A helical minibinder against a bacterial glutathione peroxidase

The surface that this minibinder covers on its target, a bacterial glutathione peroxidase, is assembled from a short helix, several strands and the loops between them. It combines a patch of nonpolar side chains with polar and charged groups and stretches of exposed backbone. All structures and binding outcomes described here are computed predictions, and none has been measured.

Target sequence: MSEEQKNDLPPDHLSVNPRSEHFNAEVLQRGVGIKFKDRVRTDIEEYSISEGWVRVQAGKTVDRKGQPLTIKLTGPVEAWYEDLGDNPPVAKKEG

Starting binder, 64 residues: MSLREARAAVRMYRAMIRRTRSRMTARMYQYMLSNLIEENRSPKVRRILAEGRREFRRIYRAMQ

Predicted complex (target, then binder):
């Protein structure tokens, strides 16, 4: 019997912050494209497909530690790997 | 960390940012520098890392 391993879909939840439990460097290094509310976004720092939200920087504002503030935006999220060429499989919420 | 190590970390992350077309991946390296800054108390080390982070933020804004 053969096993097939499918690594063609990004995870449900992903963060660029190494201190997040949803951080995954191998996933991020493949490149992850994200569509939020039917628009491709390149400013996403974290997303959850099942919960339907993303986190983005809130402009140029920084806190006292020099870290940019982020905000959570709710809406439909889709994600795909950027290393699979044209028409990659798209991760999105079922139903 | 030493001054030499701080400079080496910035050089390594810079090389990695220049190899990627992904803005999300590039943002990860900014967070890595921010974490190093928080972990180090030496003003000279923190200045080196902060200058690198500002450079990476400029690169990030210039990416599509």
């Amino acid at each position: 019997m053969s096993e097939e391993q499918k690594n063609d879909l990004p995870p449900d939840h992903l963060s660029v912050n190494p201190r997040s439990e949803h951080f995954n460097a191998e996933v991020l290094q493949r490149g992850v494209g994200i569509k939020f509310k039917d628009r491709v976004r390149t400013d996403i720092e974290e997303y959850s497909i099942s919960e339907g939200w993303v986190r983005v920087q809130a402009g140029k504002t920084v806190d006292r530690k020099g870290q940019p503030l982020t905000i959570k935006l709710t809406g439909p999220v889709e994600a795909w790997y950027e290393d699979l060429g044209d028409n990659p499989p798209v991760a999105k919420k079922e139903g | 960390m030493s001054l030499r190590e701080a400079r080496a970390a910035v050089r390594m992350y810079r090389a990695m940012i220049r190899r990627t077309r992904s803005r999300m991946t590039a943002r990860m390296y900014q967070y890595m520098l921010s974490n190093l800054i928080e972990e180090n108390r030496s003003p000279k080390v923190r200045r080196i890392l902060a200058e690198g982070r500002r450079e990476f933020r400029r690169i990030y804004r210039a990416m599509q």

Each mutant is made from the best design so far and compared with it. The first, M28L, alters the binder's second helix, where Met28 rests against target Phe23, Ala25 and Leu28. It is predicted to bind far less avidly than the starting design. No reliable placement of the binder emerges, and leucine, shorter and branched, may be unable to reach into this nonpolar patch.

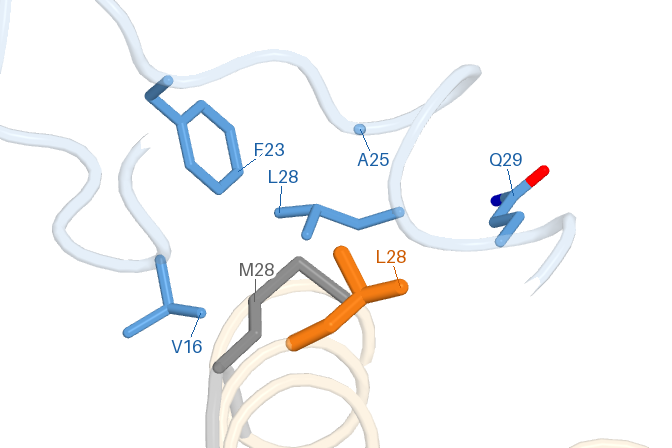
M28L, with the old side chain in gray, the new one in orange, and target Val16, Phe23, Ala25, Leu28 and Gln29 in blue. In every panel, a dashed line is a polar contact in that particular model; the description keeps to bonds found in a majority of the models.

S34A removes the hydroxyl from binder Ser34, which lies against target Gln67. The modeled complex suggests essentially no change in binding. Alanine only grazes Gln67, and binder Arg57 loses its hydrogen bond to the backbone of target Gly66, so neither contact seems essential. Serine stays.

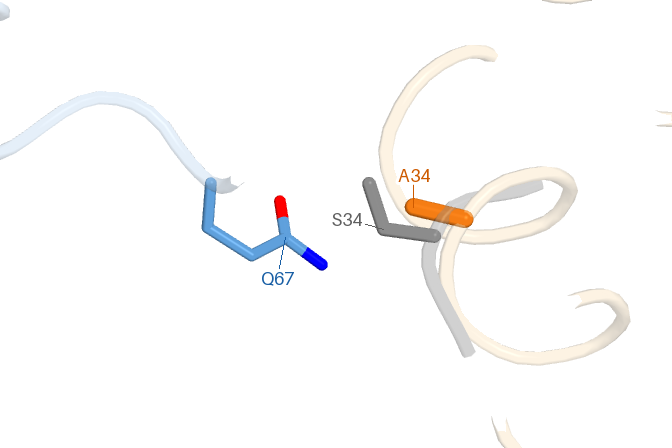
S34A beside target Gln67.

R23E reverses the charge of binder Arg23, a second-helix residue that leans on target Thr42 and hydrogen bonds to both its side chain and its backbone. The edit is expected to render the binder far less potent. Glutamate still touches Thr42 but makes neither bond, probably because it lacks arginine's reach and hydrogen bond donors.

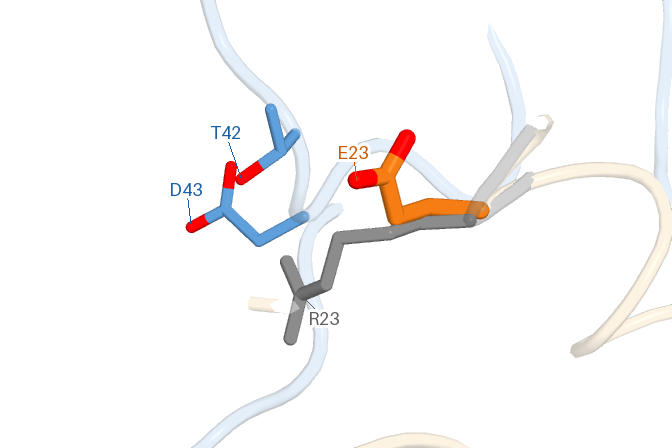
R23E with target Thr42 and Asp43.

M28R puts a charge in place of binder Met28, the partner of target Phe23, Ala25 and Leu28. The binder's predicted hold is much weaker. It adopts a different pose, in which Arg28 pairs with target Glu45, touches Gln57 and Pro68, and bonds to the Leu69 backbone. The nonpolar patch presumably cannot compensate for burying a charge.

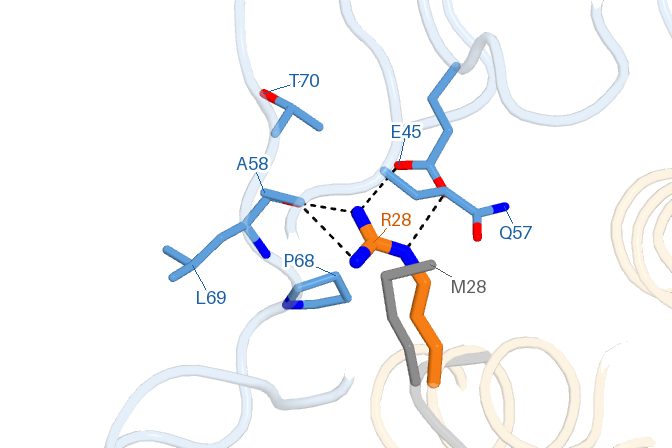
M28R, with the old binder laid onto the new pose, near target Glu45, Gln57, Pro68 and Leu69.

I59M changes Ile59, in the binder's third helix, which has no lasting contact with the target. This mutant is predicted to bind more avidly, and the edit is carried forward. Methionine makes no lasting contact either, so the interface does not explain the gain; an effect on the binder's own packing is possible.

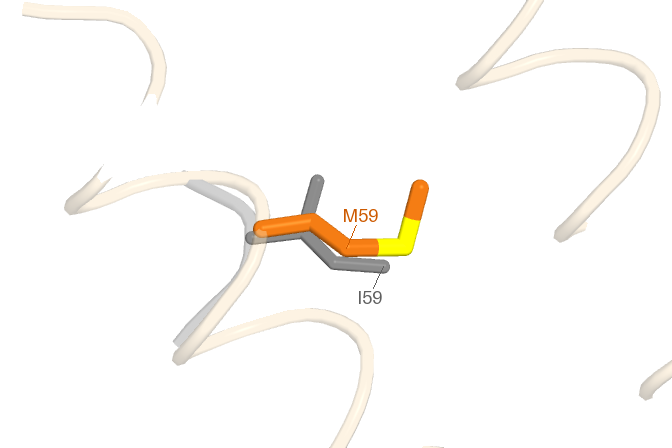
I59M, with no target residue close enough to be drawn.

R27Y replaces Arg27 of the binder's second helix, which forms a salt bridge with target Glu45 and lies along Val16 and Pro68. The modeled complex suggests that binding loosens greatly, and no dependable pose is found. Tyrosine cannot replace the charge pairing, and its rigid ring may fit poorly where a flexible chain lay.

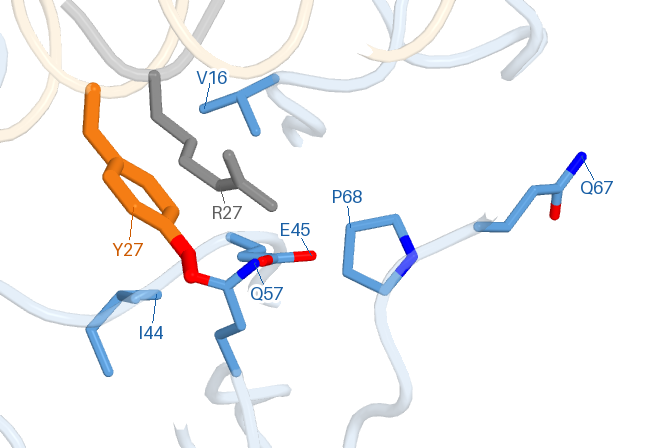
R27Y among target Val16, Glu45, Gln67 and Pro68.

Y60R exchanges binder Tyr60, in the third helix, which only brushes target Thr42, Asp43 and Gln57. The edit is expected to make binding far less potent. The binder finds no convincing position, a loss that such light contacts do not explain. The ring may help support the binder's fold.

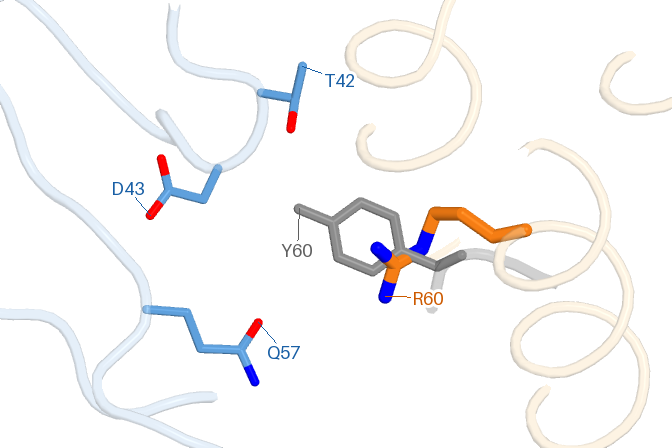
Y60R near target Thr42, Asp43 and Gln57.

T25V swaps a hydroxyl for a methyl group at binder Thr25, a second-helix residue that touches target Leu28 and hydrogen bonds to its backbone. The predicted hold is stronger, and the edit joins I59M in the best design so far. Valine sits against both Leu28 and Gln29 of the target. Nonpolar packing here appears to outweigh the hydrogen bond, even though binder Met24 loses contact with target Leu14 and Tyr47, and binder Met28 with target Ala25.

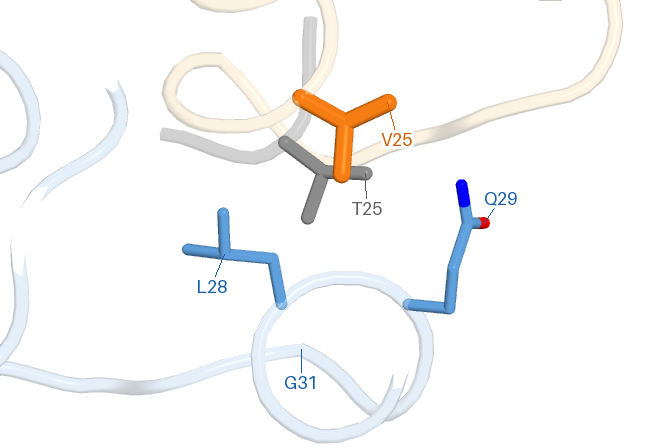
T25V with target Leu28, Gln29 and Gly31.

K44A trims binder Lys44, a third-helix residue with no regular partner on the target. The mutant is expected to bind about as well as the best design so far, and is not kept. Alanine also lacks a partner, and the contact between binder Ser34 and target Gln67 lapses at no evident cost.

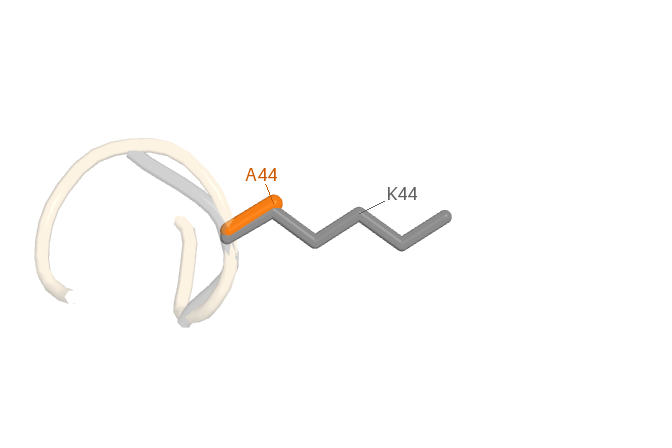
K44A, with no target residue near enough to show.

M28Y places a phenol ring at binder Met28, which now contacts target Val16 and Phe23. The modeled complex suggests much looser binding. Tyrosine meets target Pro18 and Phe23, while binder Tyr31, Ser34 and Asn35 lose contacts with target Glu45, Gln67 and Arg19, respectively. Its polar tip may suit the patch poorly and unsettle the rest of the helix.

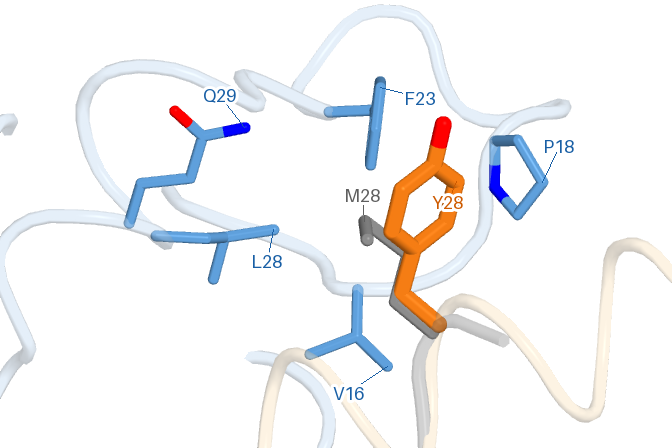
M28Y among target Val16, Pro18, Phe23, Leu28 and Gln29.

M16D introduces an acid into the binder's first helix, where Met16 makes no persistent target contact. The edit is predicted to render the binder more potent, and it is carried forward. Asp16 hydrogen bonds to target Gln29, and binder Thr20, Met28 and Met32 gain contacts with target Gln29, Ala25 and Phe23, respectively. A carboxylate is a good acceptor for a glutamine amide, and this bond plausibly draws the first helix into the interface.

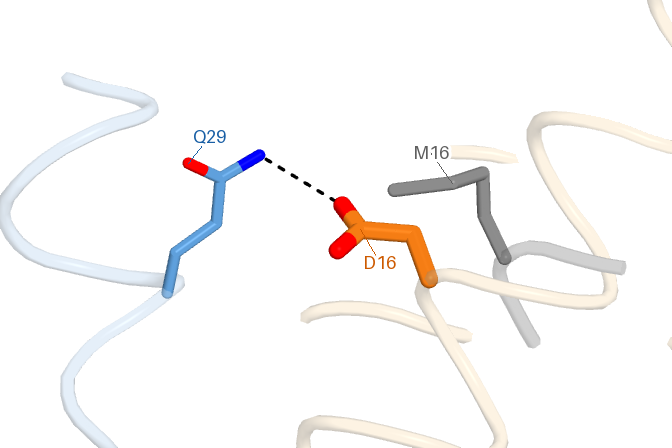
M16D beside target Gln29.

E38D shortens Glu38 of the binder's second helix, which forms a salt bridge with target Arg19. The computed hold is about the same, and glutamate stays. Aspartate pairs with target Lys65 instead, so one salt bridge may stand in for the other.

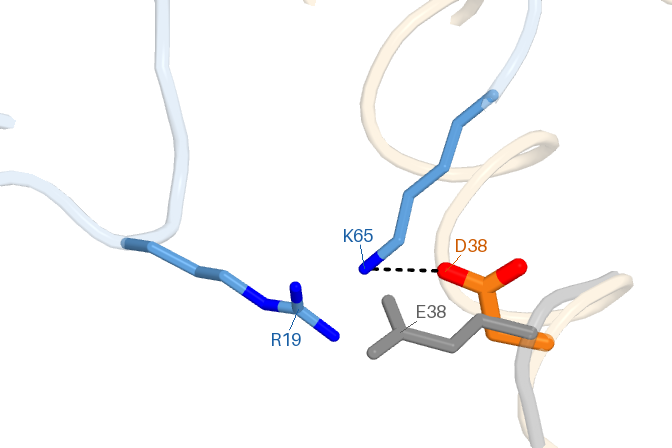
E38D with target Arg19 and Lys65.

E39D shortens the neighboring binder Glu39, which at this stage only skims target Arg19. The mutant is predicted to bind about equally well and is set aside. Aspartate has no stable contact, but there was probably little to lose.

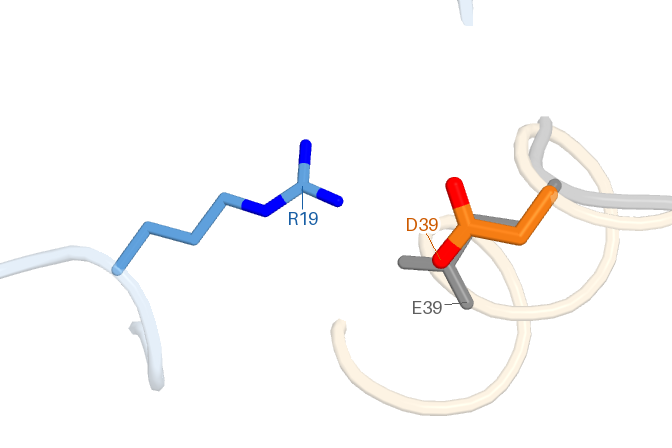
E39D near target Arg19.

R57E reverses the charge of binder Arg57, which reaches from the third helix to hydrogen bond with the backbone of target Gly66. Modeling suggests no real change in binding, and arginine stays. Glutamate does not engage the target, which again implies that this bond contributes little.

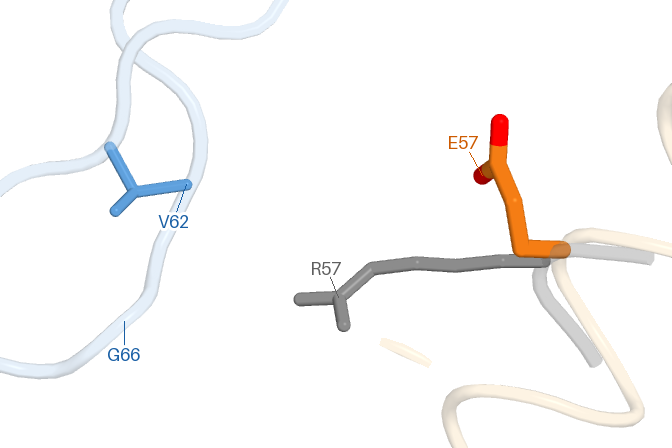
R57E with target Val62 and Gly66.

R53M removes the charge of binder Arg53, a third-helix residue in glancing contact with target Lys65 and Gly66. The binder is expected to remain about equally potent, and the edit is not kept. Methionine just reaches target Gln67. Binder Arg27 and Gln30 gain hydrogen bonds to that residue and binder Met28 meets target Leu28, while binder Arg23 loses its bond to the target's Thr42 backbone. These shifts may cancel.

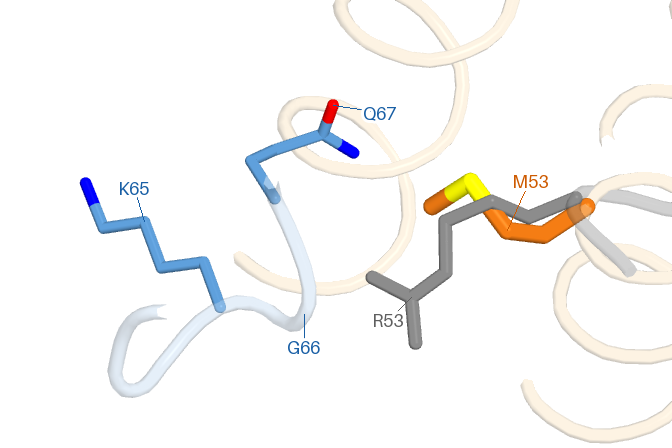
R53M near target Lys65, Gly66 and Gln67.

M28W sets an indole in place of binder Met28, now against target Phe23 and Ala25. The predicted hold is essentially unchanged, so methionine stays. Tryptophan spreads across target Val16, Pro18, Phe23, Ala25, Leu28 and Gln29, but binder Val25 loses target Gln29 and binder Met32 loses target Phe23. The patch seems to accept a bulky, largely nonpolar group, though it takes up surface that its neighbors otherwise cover.

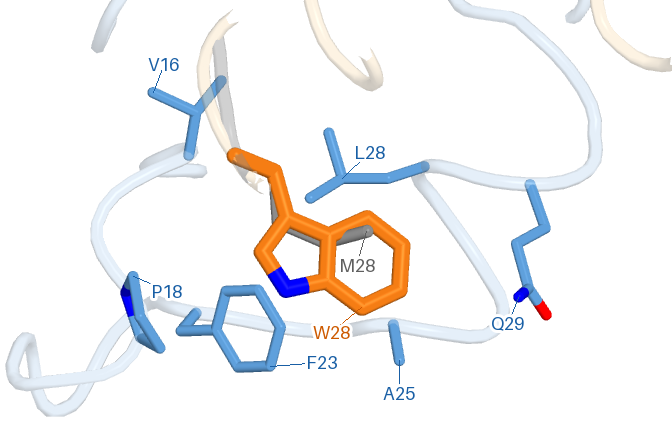
M28W among target Val16, Pro18, Phe23, Ala25, Leu28 and Gln29.

The best design overall carries M16D, T25V and I59M, and is predicted to bind far better than the starting design.

Its sequence: MSLREARAAVRMYRADIRRTRSRMVARMYQYMLSNLIEENRSPKVRRILAEGRREFRRMYRAMQ

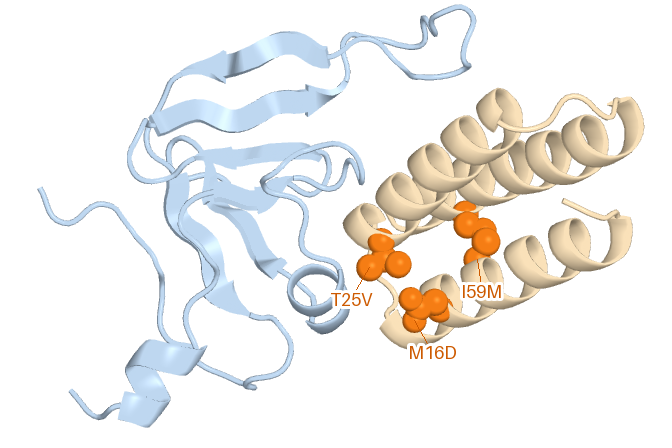
The whole final complex, with the target in pale blue, the binder in pale orange, and side chains that differ from the start as orange spheres.

Against this target, the predictions favor a binder whose second helix combines nonpolar packing with well-placed arginines. Binder position 28 wants a long, largely nonpolar side chain, methionine or tryptophan, against target Phe23 and Ala25, and position 25 prefers valine to threonine beside target Leu28. Binder Arg23 supplies hydrogen bonds to target Thr42, and binder Arg27 a salt bridge to target Glu45. The binder's Met24, Tyr31, Met32 and Asn35 complete this face, although no edit tests them. On the other helices, the predictions favor Asp16 as an acceptor for target Gln29, along with Met59 and Tyr60 for reasons the contacts leave open.

Binder positions 34, 38, 39, 44, 53 and 57 tolerate the substitutions tried, without predicted gain. The changes to avoid are leucine, arginine or tyrosine at 28, glutamate at 23, tyrosine at 27 and arginine at 60.